# Side-chain substitutions in a minibinder against a DUF6809 family protein

The binder covers a largely helical surface of a DUF6809 family protein from Lachnospiraceae. This surface includes the target's N-terminal helix, the loop after it, a charged and polar middle stretch, and a hydrophobic face toward the C-terminus. The binder is an 88-residue miniprotein with three helices.

Target sequence: MSQILKDLYYGNISPCEKSFDRNSEYGKELKTVSETEEKLLSLLNDAEKELLQTFSDAHGNMSRIAISDGFVDGFCLGMQIAIDVMEKNH

Starting binder sequence: SLEERRRRFERAAIEQVERDYSDAEDYLRKNLPPELAERAIRILRREKRATIRAIRRAGGNRYEILYILEQAAQFFFLFSLALILLAS

Modelled complex:
């Protein structure tokens, strides 16, 4: 049994602190998105700001929901496979 | 306002985490022996709390929150793999 699996099983891989690495590839794209969005808000009138904010909200909600759907589907499938494997080996 | 939109996004993310983890816990109770289910649920609850803390630290930044949600989903995949490998 690999050390990583033992660490997970006994709780030694603790998720108690999650961090965001701004120097990662994702972090660099986040900086670009954030700076560009801020600049657009400084250039736009009130009606145009509302459109941008509505677009950003809907896009963020779509992404959040997609992650949840993938989470639920992947977890249920993965756990069904694990249960089937455990039952087959007994 | 922008601040209200940020607070709404954060609240929606926390509620989603709470729902997804509750569903996962119910699934484990229904499908695993009780002793294994309770051990797995303790691990899930630790991860849920850490995820919610990280979401709150993001201060309503939706892109940081989305990244945190992806990390939580990856943990579940690894957790499922670990159970399979321990059973084999």
């Amino acid at each position: 049994m690999s050390q990583i699996l033992k660490d997970l099983y006994y709780g030694n891989i603790s998720p108690c602190e999650k961090s965001f690495d701004r120097n990662s590839e994702y972090g660099k794209e986040l900086k670009t998105v954030s700076e560009t969005e801020e600049k657009l808000l400084s250039l736009l009138n009130d009606a145009e700001k509302e459109l941008l904010q509505t677009f950003s909200d809907a896009h963020g909600n779509m992404s959040r929901i997609a992650i949840s759907d993938g989470f639920v589907d992947g977890f249920c499938l993965g756990m069904q496979i694990a249960i089937d494997v455990m039952e087959k080996n007994h | 306002s922008l601040e209200e939109r940020r607070r709404r996004f954060e609240r929606a993310a926390i509620e989603q985490v709470e729902r997804d983890y509750s569903d996962a816990e119910d699934y484990l109770r229904k499908n695993l022996p009780p002793e294994l289910a309770e051990r797995a649920i303790r691990i899930l609850r630790r991860e849920k709390r850490a995820t919610i803390r990280a979401i709150r630290r993001a201060g309503g930044n939706r892109y940081e929150i989305l990244y945190i949600l992806e990390q939580a989903a990856q943990f579940f995949f690894l957790f499922s793999l670990a159970l399979i490998l321990l059973a084999s």

Every structure and binding outcome here is computed, not measured. Each candidate is compared with the template, the best design at that point.

## A24->L

Binder A24, in helix 1, rests against target F75. Leucine here is expected to enhance affinity, and it enters the template. It reaches target F71 as well as F75, probably filling space beside the two rings that a methyl group leaves empty.

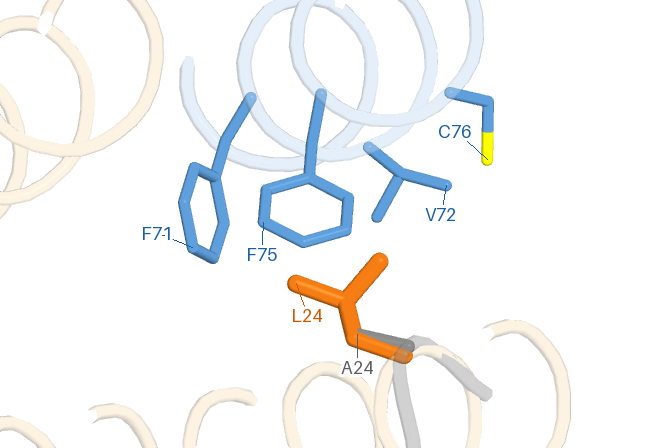
A24->L, with the old side chain gray, the new one orange, and target F71, V72, F75 and C76 blue. Here and below, any dashes link polar atoms that lie close in one sampled model; the description keeps to bonds found in a majority of the models.

## L32->I

In the loop after helix 1, binder L32 contacts target M79 and I83. With isoleucine the candidate ranks about level, so the template stands. I32 only grazes M79, while binder R62 gains a salt bridge to target E37. Close packing at this loop may be dispensable.

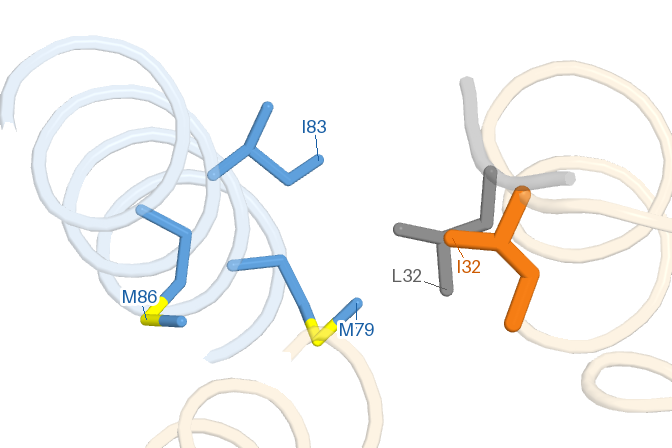
L32->I beside target M79, I83 and M86.

## A73->L

Binder A73, in helix 3, lies against target F71. Changing it to leucine leaves predicted affinity much the same, and alanine stays. The larger side chain meets the same ring and finds no further partner, which may be why it adds little.

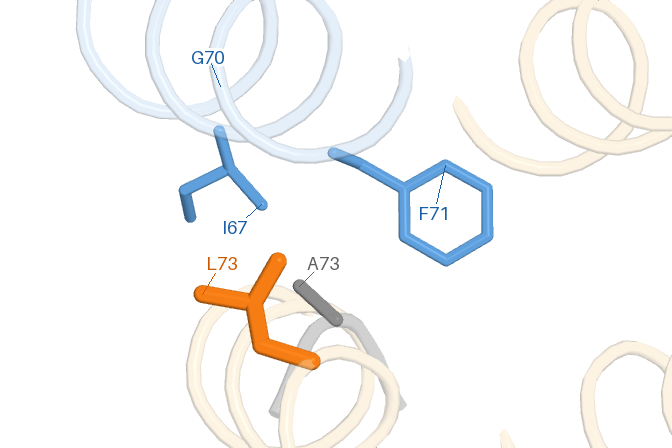
A73->L near target I67, G70 and F71.

## L28->F

Binder L28, in helix 1, touches target F75. The modelled interaction gets weaker with phenylalanine, so leucine is retained. F28 still touches that ring, but binder Y21 loses target F71 and binder Y27 loses its packing against target C76. Although binder F9 gains target N61, the rigid ring seems to unsettle the fit of helix 1.

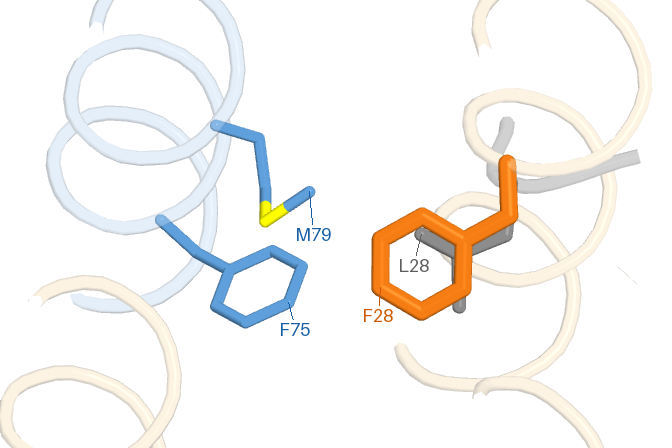
L28->F with target F75 and M79.

## F75->K, I84->L and L86->Y

Along helix 3, binder F75 contacts target P15, I84 contacts target A82, and L86 contacts target M1 and Y9. Together the substitutions make little difference to predicted binding, and none is kept.

Binder K75 stays against P15 and hydrogen-bonds to its backbone. L84 spreads over target M79, A82, I83 and M86, and Y86 shifts to target L5 and K6. Gains and losses may cancel, but they cannot be separated here.

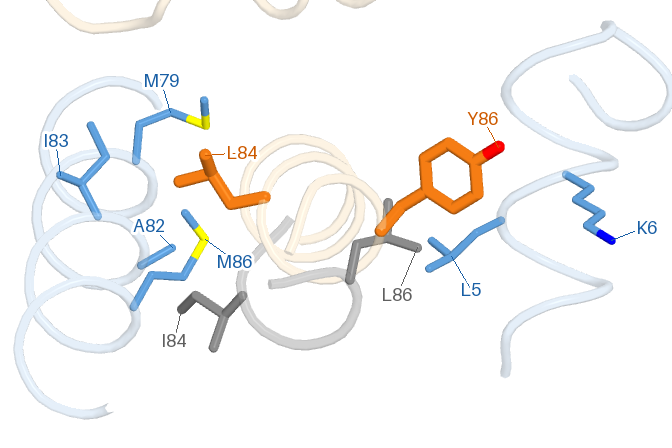
I84->L and L86->Y, with the old binder overlaid on the new pose, near target L5, K6, M79, A82, I83 and M86.

## A13->V and E64->R

Binder A13, in helix 1, scarcely reaches target R64. Binder E64, in helix 3, lies on target F20 and forms a salt bridge with target R22. The candidate ranks alongside the template, which is unchanged.

V13 now packs against target R64, while the new arginine contacts target F20 and L30 and gives up the salt bridge. Either that bridge contributes little or the added packing offsets its loss.

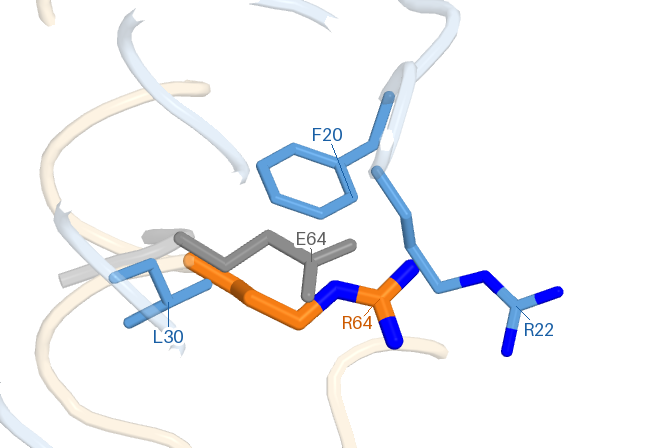
E64->R among target F20, R22 and L30.

## L24->F, E47->I and L66->F

Binder L24 sits against target F71 and F75. E47, in helix 2, hydrogen-bonds to target S14 and touches P15 and C16, while L66, in helix 3, meets target S63, R64 and I67. This candidate is predicted to bind far more weakly and is discarded.

No reliable pose emerges, so its contacts cannot be read. Crowding by two new rings and loss of a polar contact are plausible causes, but no single substitution can be blamed.

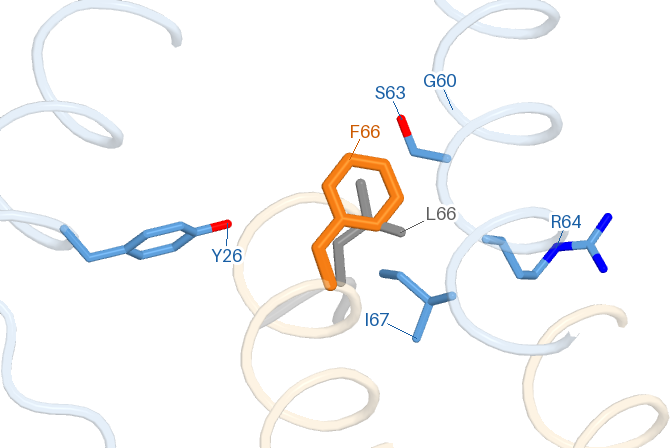
L66->F with target Y26, G60, S63, R64 and I67.

## Q16->E, L69->S and S80->I

Binder Q16, in helix 1, hydrogen-bonds to the side chain and backbone of target R64 and touches S68. In helix 3, L69 contacts target I67, and S80 skims target F75, G78 and M79. Expected affinity hardly moves, and the template is retained.

E16 trades its hydrogen bonds for a salt bridge with target R64. S69 nearly loses I67, whereas I80 settles against G78 and M79, so packing gained in one place may balance packing lost in another.

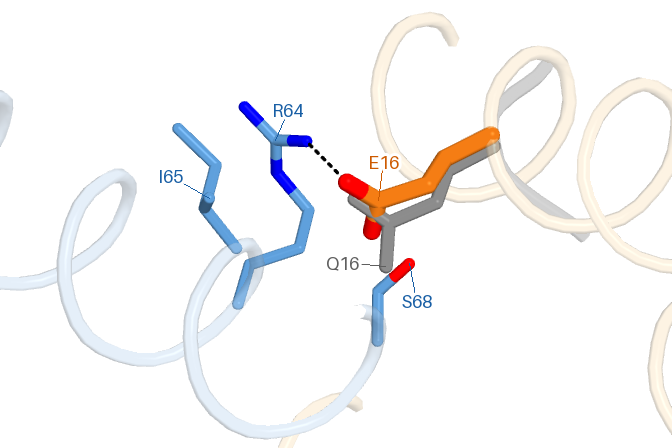
Q16->E beside target R64, I65 and S68.

## L24->M and A50->K

Binder L24 contacts target F71 and F75, while A50, in helix 2, only brushes target S14, C16 and E17. The pair of substitutions is predicted to boost binding, and both are carried forward.

M24 keeps the same aromatic partners. K50 hydrogen-bonds to target S14 and the backbone of G11 and lies along E17, and binder R46 gains a hydrogen bond to the backbone of target Y9. These polar links offer a likely explanation, though this candidate does not isolate the lysine.

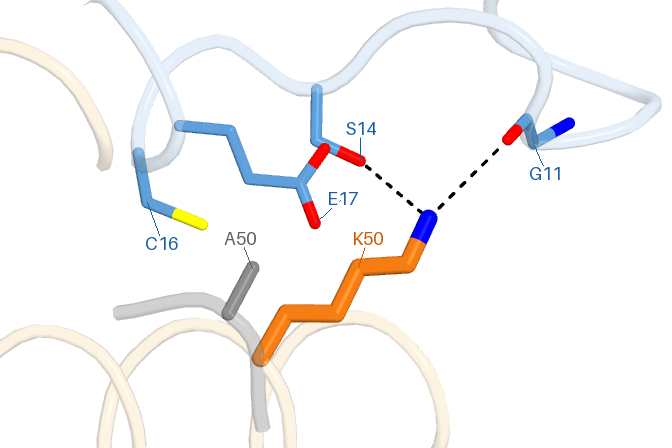
A50->K near target G11, S14, C16 and E17.

## A12->N, M24->L and A82->L

Binder A12, in helix 1, makes marginal contact with target R64, as does binder A82, in helix 3, with target L5. M24 lies on target F71 and F75. The modelled interaction is about as strong as before, so the template stays.

N12 only grazes target N61 and R64, L24 holds F75 alone, and L82 reaches target L8 and Y9. That gain may be offset by losses elsewhere, including the hydrogen bond from binder Y27 to target Q80.

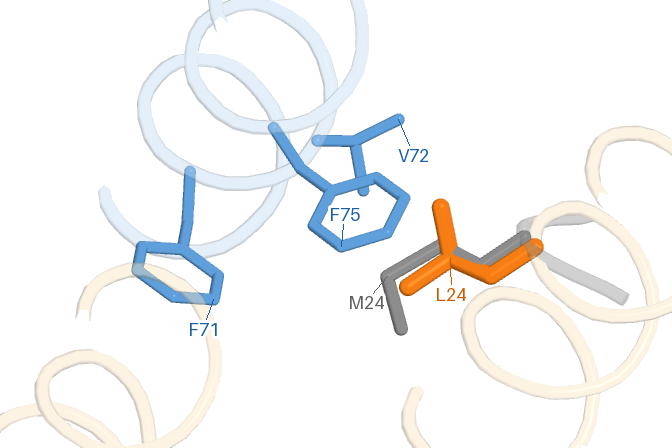
M24->L with target F71, V72 and F75.

## A12->N, R62->K and S80->P

Binder A12 is just within reach of target R64. In helix 3, R62 touches target S56 and forms a salt bridge with D57, and S80 contacts target M79. The candidate ranks higher and becomes the template.

N12 remains peripheral. K62 gives up the salt bridge, hydrogen-bonds to both the side chain and backbone of target S56, and rests on G60. P80 covers target G78 and M79. Proline usually strains a helix, but its compact ring may suit the shallow surface over a glycine. The credit belongs to the three substitutions jointly.

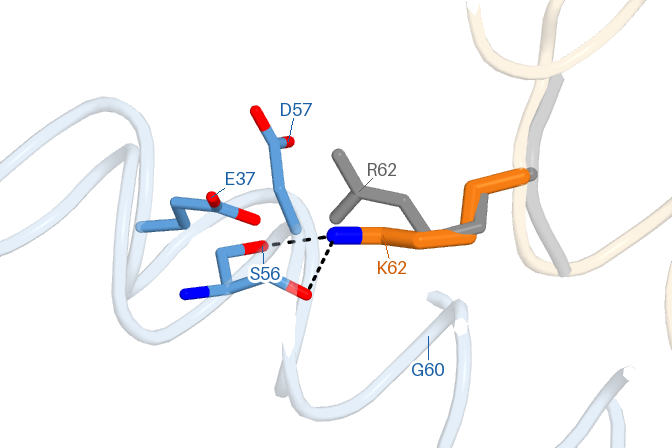
R62->K among target E37, S56, D57 and G60.

## T51->I

Binder T51, in helix 2, touches target C16. Isoleucine is predicted to bind about equally well and is not adopted. It keeps the same partner, and binder L78 picks up target L8. The position appears indifferent to which of these two branched side chains it holds.

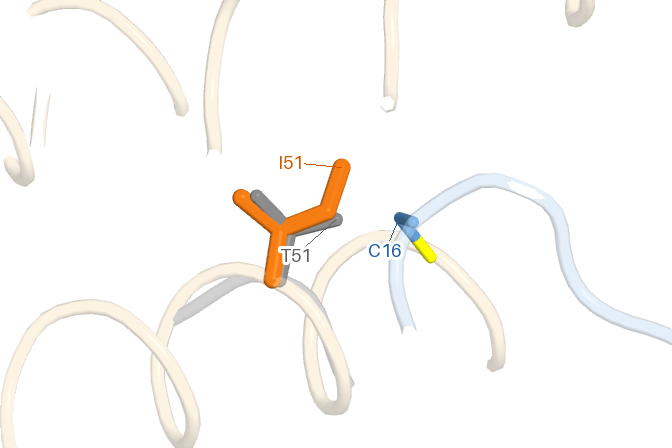
T51->I beside target C16.

## R5->F and L66->F

Binder R5, in helix 1, forms salt bridges with target E50 and D57 and a hydrogen bond with Q53. Binder L66 contacts target S63 and R64. Phenylalanine at both positions is expected to reduce affinity, and the template stands.

F5 merely rests against D57, while F66 lies on target G60 and S63, and binder K62 loses G60. Removing a positive charge from an acidic patch is a likely cost. L66->F has now appeared in two lower-ranked candidates, though never alone.

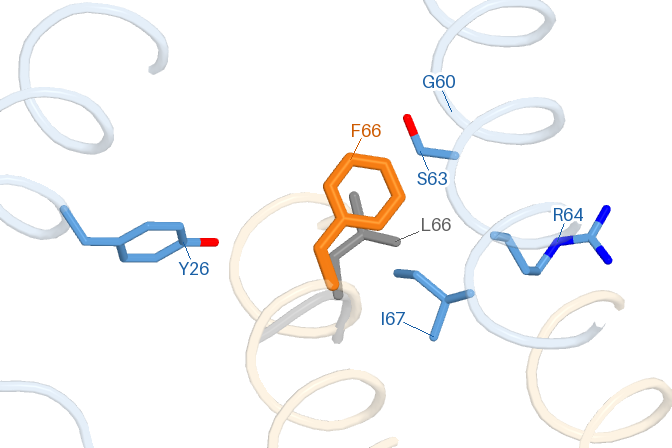
L66->F near target Y26, G60, S63, R64 and I67.

## F76->S

Binder F76, in helix 3, packs against target F71 and F75. With serine the binder is predicted to bind more tightly, and the substitution is kept. S76 still touches both rings, while binder R46 gains target G11 and binder I84 gains target V85. The phenylalanine may have overfilled this space, so that a smaller residue lets the surfaces settle together.

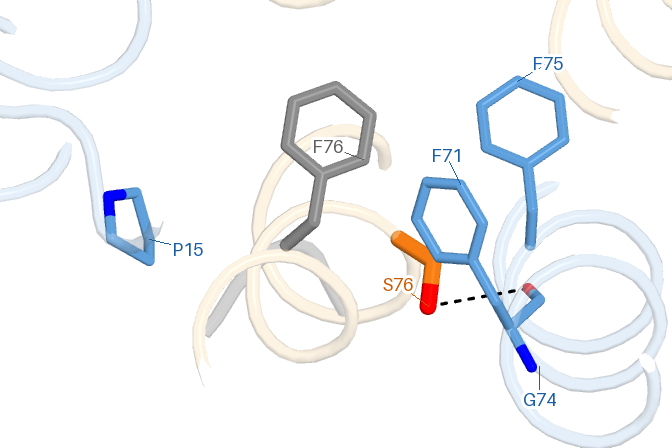
F76->S with target P15, F71, G74 and F75.

## M24->L

Binder M24 contacts target F71 and F75. Restoring leucine, this time alone, makes the modelled interaction stronger and gives a new template. L24 adds target V72, and binder I68, A72 and F79 gain target C16, F71 and L8 respectively, although a few other contacts lapse.

Branched leucine seems to fit this template better than methionine. Its earlier return brought no net gain, but came with other substitutions and different surroundings. The result also suggests that A50->K drove the gain it shared with L24->M.

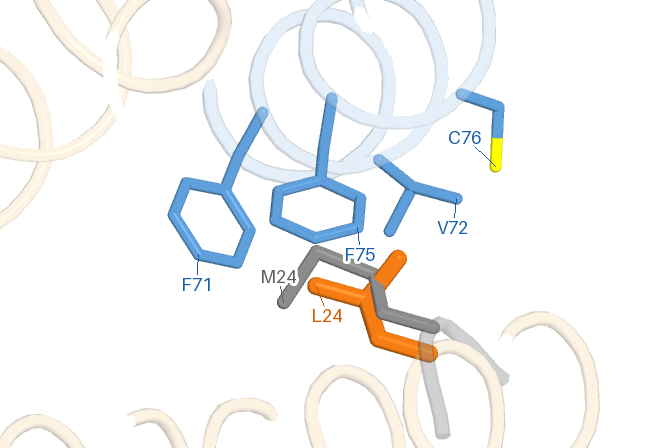
M24->L among target F71, V72, F75 and C76.

## E47->F, L78->V and L86->A

Binder E47 hydrogen-bonds to target S14. In helix 3, L78 touches target L8, and L86 touches target M1, K6 and Y9. The combination is predicted to diminish binding and is set aside.

F47 lies on target P15 without the hydrogen bond, V78 keeps L8, and A86 retains only Y9. Binder R46 loses its bonds to the target backbone, and K50 exchanges target S14 for a salt bridge with E17. Disrupted hydrogen bonding and thinner packing probably outweigh the contacts gained.

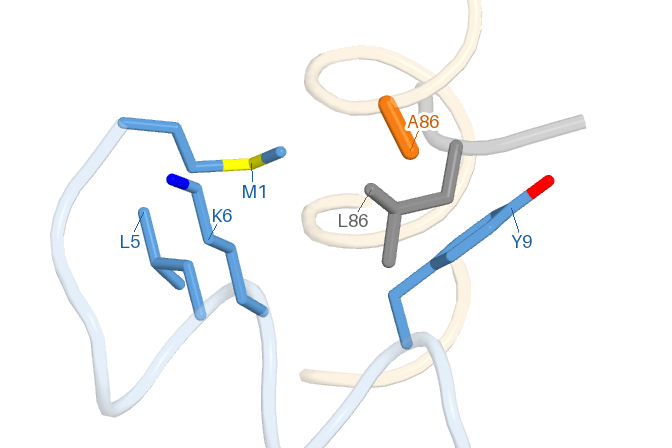
L86->A beside target M1, L5, K6 and Y9.

## The final design and the target's preferences

The best design is the template produced by M24->L alone. It carries A12->N, A24->L, A50->K, R62->K, F76->S and S80->P, ranks far higher than the starting binder, and has a confidently predicted interface.

Final binder sequence: SLEERRRRFERNAIEQVERDYSDLEDYLRKNLPPELAERAIRILRREKRKTIRAIRRAGGNKYEILYILEQAAQFSFLFPLALILLAS

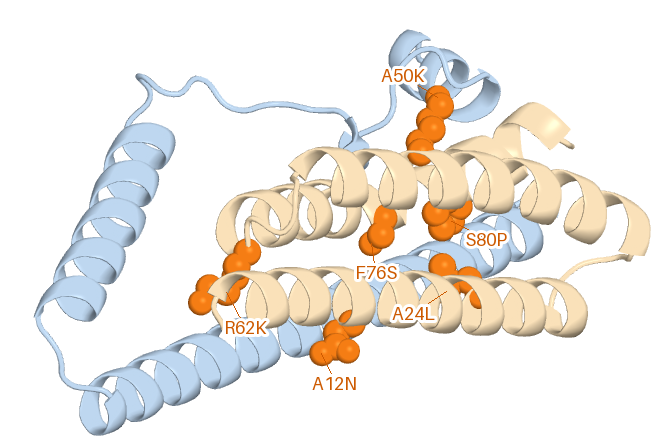
The whole final complex, with the target pale blue, the binder pale orange, and side chains that differ from the start as orange spheres.

The predictions favor carefully sized side chains around target F71 and F75. The clearest preferences, each shown by single substitutions, are leucine at binder position 24, leucine over phenylalanine at 28, and serine over phenylalanine at 76, where it also hydrogen-bonds to the backbone of target F71 in the final model. Binder P80 and I84 extend the nonpolar packing over target M79, and binder L86 covers the target's N-terminal end.

Elsewhere the predictions favor polar partners, although this evidence comes from combined substitutions. Binder R5 pairs with target E50 and D57, and K62 bonds to target S56. Binder R46, E47 and K50 supply long polar side chains that bond to target S14 and the nearby backbone.

The changes to avoid are aromatic bulk at binder positions 28 and 76, possibly also at 24 and 66, and probably hydrophobic replacements at 5 and 47. Larger nonpolar side chains at 51 and 73 bring no predicted benefit.